Q: The target is a GGDEF domain-containing protein from an Actinomycetes bacterium, possibly just one domain of it, and the design is an 85-residue minibinder.

Target: MGNSHTPSTSAEASVVAPLIPRVQPELAQWKVFLHAEDRRSAEFHFALAIVTIGLHRSGDLDAACVLLDHELRPTDHVGILCADELSVLLSPVESIQHAQNLVRRLDAAFDHVAIDTHIGWAMRNDGHGLFHAAARADAAMLTAKGHGNLAPDLPKR

Starting design: NDPGLPVTERAARKVRFAYLAVTEEQLKQLQKDAKKWKKGKLSKKELKKAAKLMEKTAKRLDLMDPNYSGEYLAKVTLAALAASQ

Predicted starting complex, target first:
Amino acid sequence: MGNSHTPSTSAEASVVAPLIPRVQPELAQWKVFLHAEDRRSAEFHFALAIVTIGLHRSGDLDAACVLLDHELRPTDHVGILCADELSVLLSPVESIQHAQNLVRRLDAAFDHVAIDTHIGWAMRNDGHGLFHAAARADAAMLTAKGHGNLAPDLPKR
Amino acid sequence: NDPGLPVTERAARKVRFAYLAVTEEQLKQLQKDAKKWKKGKLSKKELKKAAKLMEKTAKRLDLMDPNYSGEYLAKVTLAALAASQ
Repeated sequence: MGNSHTPSTSAEASVVAPLIPRVQPELAQWKVFLHAEDRRSAEFHFALAIVTIGLHRSGDLDAACVLLDHELRPTDHVGILCADELSVLLSPVESIQHAQNLVRRLDAAFDHVAIDTHIGWAMRNDGHGLFHAAARADAAMLTAKGHGNLAPDLPKR
Repeated sequence: NDPGLPVTERAARKVRFAYLAVTEEQLKQLQKDAKKWKKGKLSKKELKKAAKLMEKTAKRLDLMDPNYSGEYLAKVTLAALAASQ
């Protein structure tokens, strides 16, 4: 009985399960928070920037969180995406230059304490929303890490 | 080299952003679908609806990839949600 296709759905499900192997409570909390902030930005028209920080070493996660707690403004927020990736919401920002300056300060702070990172960031755009910006920040972080061609995602074909 | 099922970092990241971007109501439906998927009881119609949601979400995020259909993203998302139970 060699019907290899019909029953493979369960096996395929098992193979792909590790992609988000258990939606971590931190990611679920981050989701809820980002939706609330996206709505607030749209309603009240203030600017946001979102940052993705990739750690060379997952062992630096706790130290990176402590550094972010010291360097970020009280209105900024940190989300843990996984063992070696963090997200930061810069809220509010006054301009793209203001957001860039904040990110440059974070990068310098990591360098000062010798935490090796790759950082990408993007401004929220009213037309596309915060989650589009998050995807762009992630792509920018991967470019810095040398993974930038993982899907340049040519929007027009 | 199985482009239909190889879980790559690209696919995993698209799924993470689609998960983040869908509403709580859409997530509740996806979680229901994931339970049926795990049991092999998700109908073709239900899968097509999940696939359409994932395609719409990926398009909104400018994450469309000709190599990964909305159905593929849906299957990967449902598998990930089922594993989180």

How does this design sit on the target?

A: All structures and binding effects here are computed, not measured. The binder's first helix supplies most of the interface. Its R13 and R16 form salt bridges with target E85 and D138, while its F17, Y19, L20 and A21 cover a surface that includes target L27, K31, F131 and A135. From the third helix, binder L61 rests against target F131 and H132. Each variant is compared with the parent, meaning the best design so far.

Q: Could E9->P, in the binder's first helix, boost binding?

A: Yes, it is predicted to, and this variant becomes the parent. Neither glutamate nor proline keeps a steady contact with the target, so direct contacts don't explain the gain. The pose shifts, and proline may help by stiffening the backbone near the start of the helix.

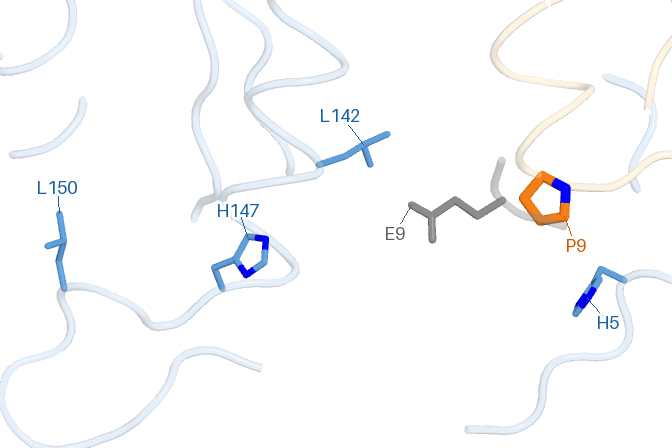
E9->P is shown with the old side chain in gray, the new one in orange, and target H5, L142, H147 and L150 in blue. In every panel, a dashed line is a polar contact in that particular model; some don't hold up in repeat predictions, and the text doesn't count them.

Q: Does F17->Y, further along that helix, weaken binding?

A: No, it strengthens predicted binding, and the parent now carries both mutations. Either ring lies against target A134, A135 and D138, and tyrosine adds a hydrogen bond to D138. Binder V7 also gains contact with target P21. Tyrosine seems to fit better than phenylalanine, though the contacts alone don't establish why.

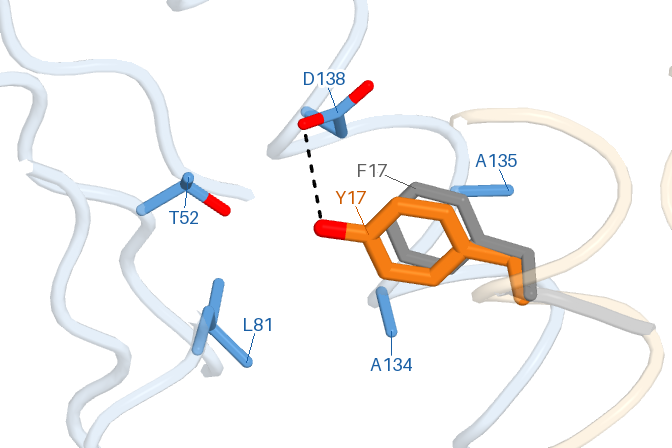
F17->Y is shown among target T52, L81, A134, A135 and D138.

Q: Does Y19->W, also in the first helix, make the binder stick better?

A: No, predicted binding is worse, so the parent stays. Tryptophan keeps tyrosine's contacts with target L27, A28 and K31, including the backbone hydrogen bond to K31, but loses V23. The pose shifts, and although binder A21 gains a backbone hydrogen bond to target H35, binder V7, R16 and A79 lose target P21, L27 and I20, respectively. The larger ring may not fit without moving the binder.

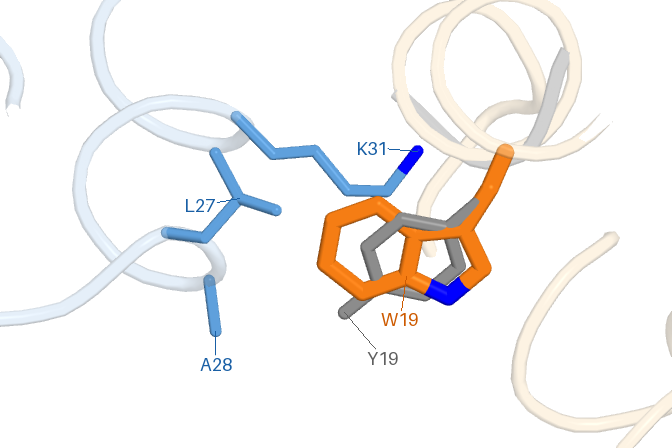
Y19->W is shown by target L27, A28 and K31, with the old binder laid onto the new pose.

Q: Does the R60->E variant, altered in the third helix, bind more tightly than the parent?

A: No, it is predicted to bind about as tightly, and R60 stays. Both side chains only graze target H132, which may be why reversing the charge matters so little. A new backbone hydrogen bond from binder A21 to target H35 brings no evident benefit.

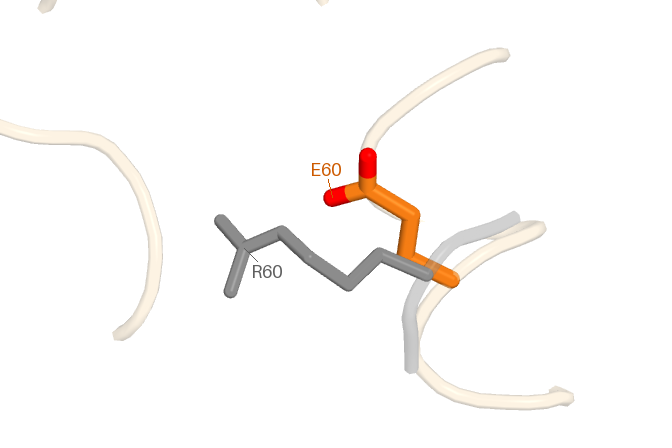
R60->E is shown with no target residue close enough to draw.

Q: What is the net effect of R13->H, in the first helix?

A: A large predicted loss, so the parent keeps R13. Arginine forms salt bridges with target E85 and D138 and touches L142. Histidine still meets L142 and hydrogen-bonds to D138, but both salt bridges go. The pose shifts, separating binder V7, R16 and Y19 from target P21, L27 and V23. Histidine, shorter and mostly neutral, probably cannot serve both acids.

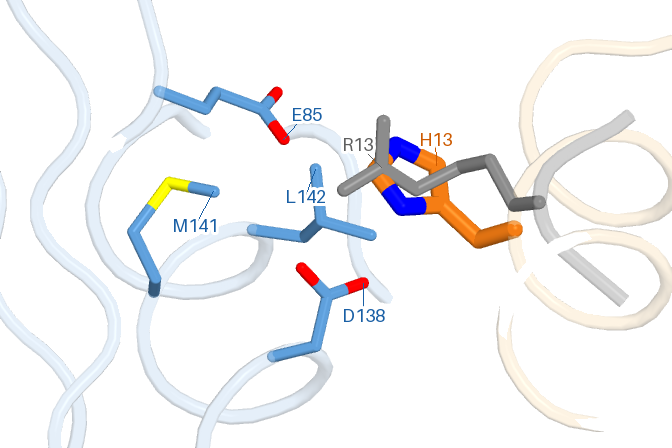
R13->H is shown with target E85, D138, M141 and L142.

Q: Could L20->W, near the end of the first helix, boost binding?

A: No, it is expected to reduce binding sharply, and it is dropped. Leucine sits against target L27, K31 and F131, with backbone hydrogen bonds to K31 and H35. Tryptophan also reaches target W30, L34 and L81, but loses the bond to K31. As the pose shifts, binder R16 leaves target L27 and L81, and binder V7 leaves target P21. The extra bulk seems to disturb the helix's seating despite touching more residues.

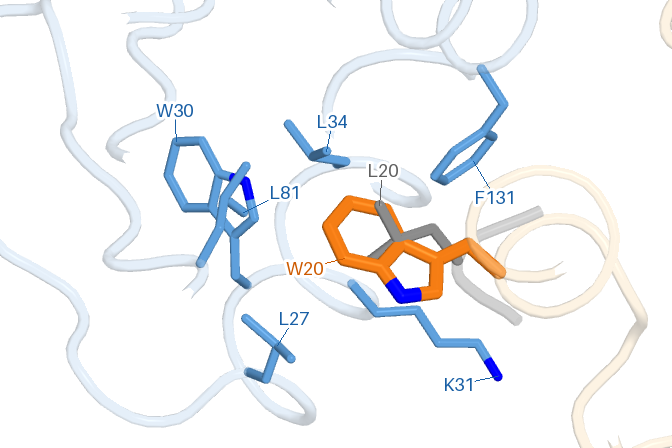
L20->W is shown among target L27, W30, K31, L34, L81 and F131.

Q: Does Y19->R weaken binding?

A: Yes, the predicted loss is large, and Y19 stays. Arginine keeps the backbone hydrogen bond to target K31 but none of the ring's packing against target V23, L27, A28 and K31. The pose shifts, and binder V7, R16 and A79 lose the same contacts as with Y19->W. Together, these variants suggest that this largely nonpolar patch suits a ring of tyrosine's size.

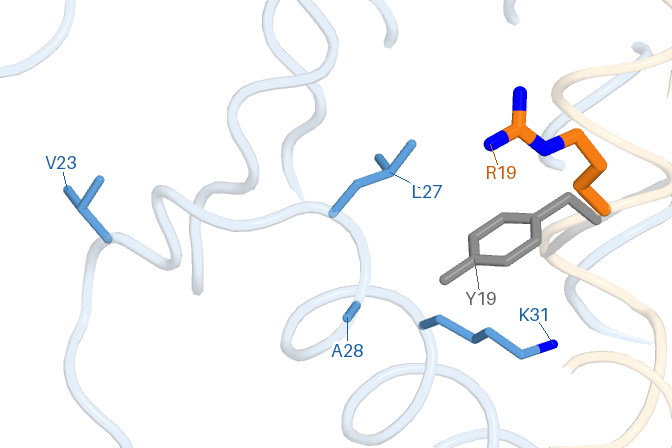
Y19->R is shown with target V23, L27, A28 and K31.

Q: Does R60->K make the binder stick better?

A: No, predicted binding stays roughly where it is, and the parent is unchanged. Lysine keeps the positive charge and, like arginine, just brushes target H132. The position appears too peripheral for either charge to count.

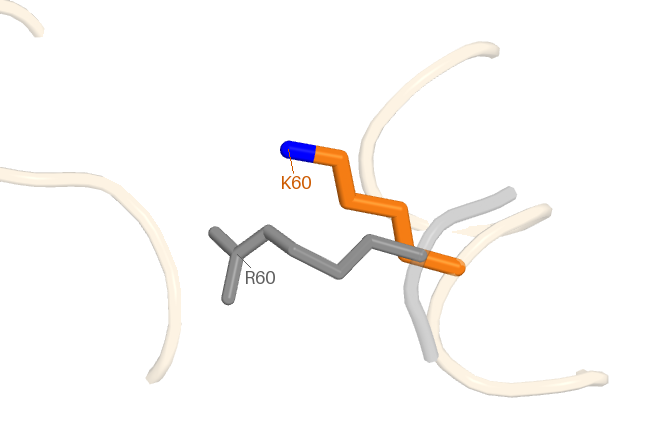
R60->K is shown without target residues, as none lies near enough.

Q: Does the V22->I variant, altered in the loop after the first helix, bind more tightly than the parent?

A: No, it is modelled as binding about as tightly, so V22 remains. Both residues hydrogen-bond to target K31 and H35 through the backbone, which presumably leaves a slightly larger side chain little to add.

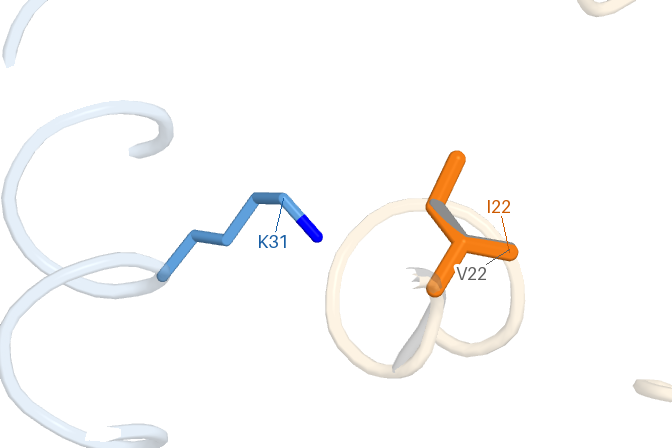
V22->I is shown beside target K31.

Q: What is the net effect of D62->Y, in the loop after the third helix?

A: A large loss in computed binding, so D62 is kept. Aspartate both touches target H132 and hydrogen-bonds to it, whereas tyrosine only touches it. The pose shifts, and binder V7, Y19 and A79 lose target P21, V23 and I20. A short hydrogen-bond acceptor probably suits this histidine better than a bulky ring does.

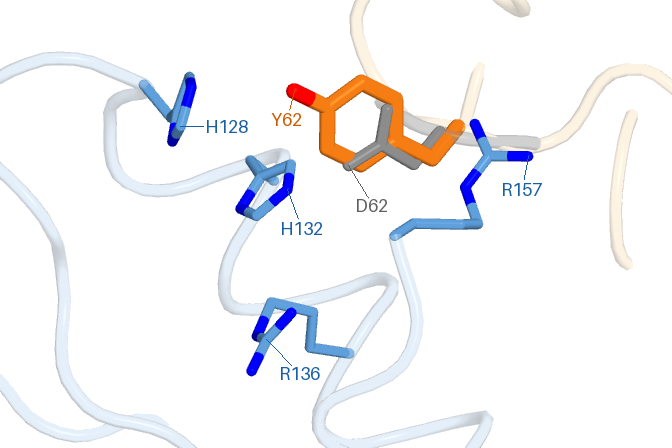
D62->Y is shown with target H128, H132, R136 and R157.

Q: Could L81->T, in the binder's fourth helix, boost binding?

A: No, it is predicted to be far worse, and it is not kept. Binder L81 makes only glancing contact with target V23, and the variant cannot be placed reliably on the target, so contacts don't explain the loss. Leucine may support the binder's own fold, which a small, polar, beta-branched threonine could unsettle.

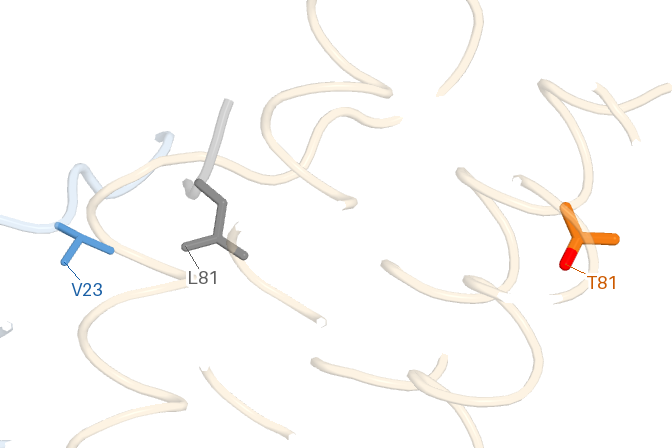
L81->T is shown near target V23, with the variant laid onto the parent's pose.

Q: Does L61->K, in the third helix, weaken binding?

A: Yes, predicted binding falls steeply, so L61 stays. Leucine lies against target F131 and H132, and its backbone hydrogen-bonds to target R136. Lysine holds no steady contact, the pose shifts, and binder V7 loses target P21. A flexible, charged side chain is probably a poor partner for those rings.

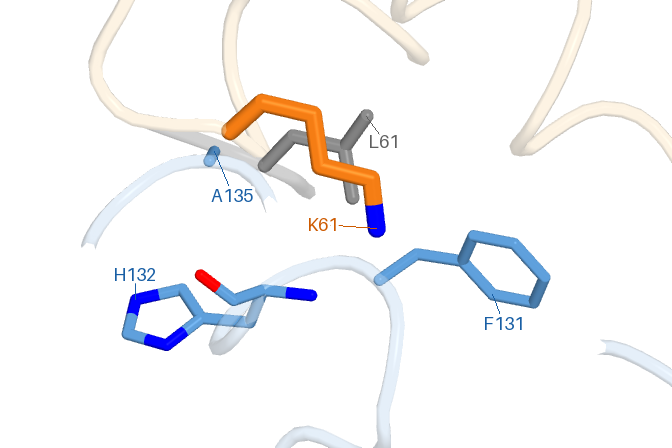
L61->K is shown with target F131, H132 and A135.

Q: Does Y17->L make the binder stick better?

A: No, modelled binding is about level, and the parent keeps Y17. Leucine covers the same target A134, A135 and D138 without the hydrogen bond to D138. The pose shifts, and binder V7, Y19 and A79 lose target P21, V23 and I20. Neither that bond nor those outlying contacts seem essential, then, and the contacts leave tyrosine's advantage over phenylalanine unexplained.

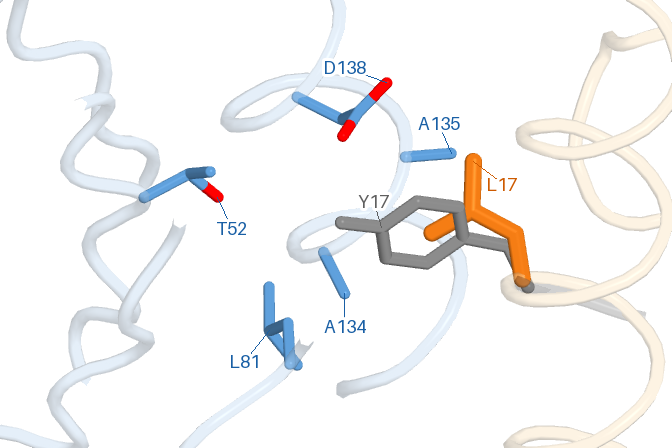
Y17->L is shown among target T52, L81, A134, A135 and D138.

Q: Does the L61->T variant bind more tightly than the parent?

A: No, it is predicted to bind less tightly, and it is dropped. Threonine retains target F131 but loses H132 and the backbone bond to R136. Binder D62 also loses its hydrogen bond to target H132. The loss is milder than with lysine, perhaps because threonine preserves some of leucine's nonpolar contact.

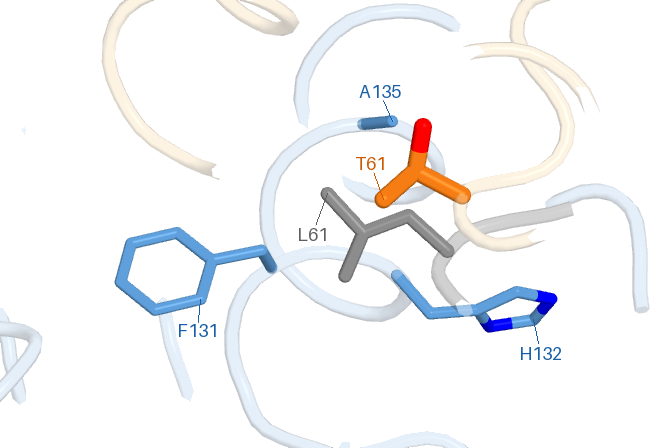
L61->T is shown with target F131, H132 and A135.

Q: What is the net effect of A21->T, at the end of the first helix?

A: A large predicted loss, so A21 stays. Alanine nestles against target F131, while the variant has no dependable pose from which to read contacts. There may be room for little more than a methyl group here.

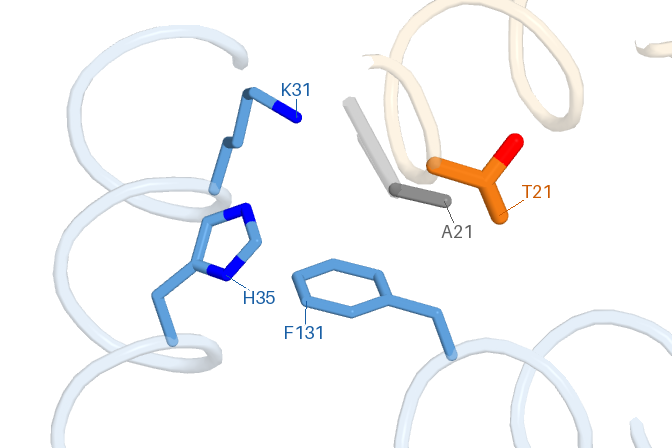
A21->T is shown with target K31, H35 and F131.

Q: Which design comes out best overall?

A: The one carrying E9->P and F17->Y. It is predicted to bind far better than the starting design, and its interface is modelled with confidence.

Final design: NDPGLPVTPRAARKVRYAYLAVTEEQLKQLQKDAKKWKKGKLSKKELKKAAKLMEKTAKRLDLMDPNYSGEYLAKVTLAALAASQ

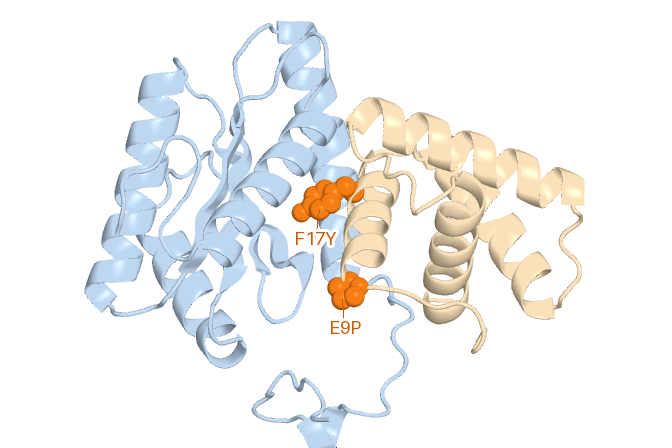
The whole final complex is shown with the target in pale blue, the binder in pale orange, and the side chains from E9->P and F17->Y as orange spheres.

Q: What does this target want from a binder?

A: The predictions favor a first helix that combines charge pairing with closely fitted packing. Binder R13 and R16 pair with target E85 and D138, though only R13 is tested by mutation. On the same helix, the favored residues are proline at 9, tyrosine or leucine at 17, tyrosine at 19, leucine at 20 and alanine at 21. A second patch favors nonpolar binder L61 against target F131 and H132, with binder D62 hydrogen-bonding to that histidine. Binder L81 is worth keeping despite its slight contact, whereas binder position 60 tolerates either charge and 22 takes valine or isoleucine.

In the binder, the predictions argue against extra bulk at 19, 20, 21 or 62, positive charge at 19 or 61, threonine at 61 or 81, and giving up the salt bridges at 13.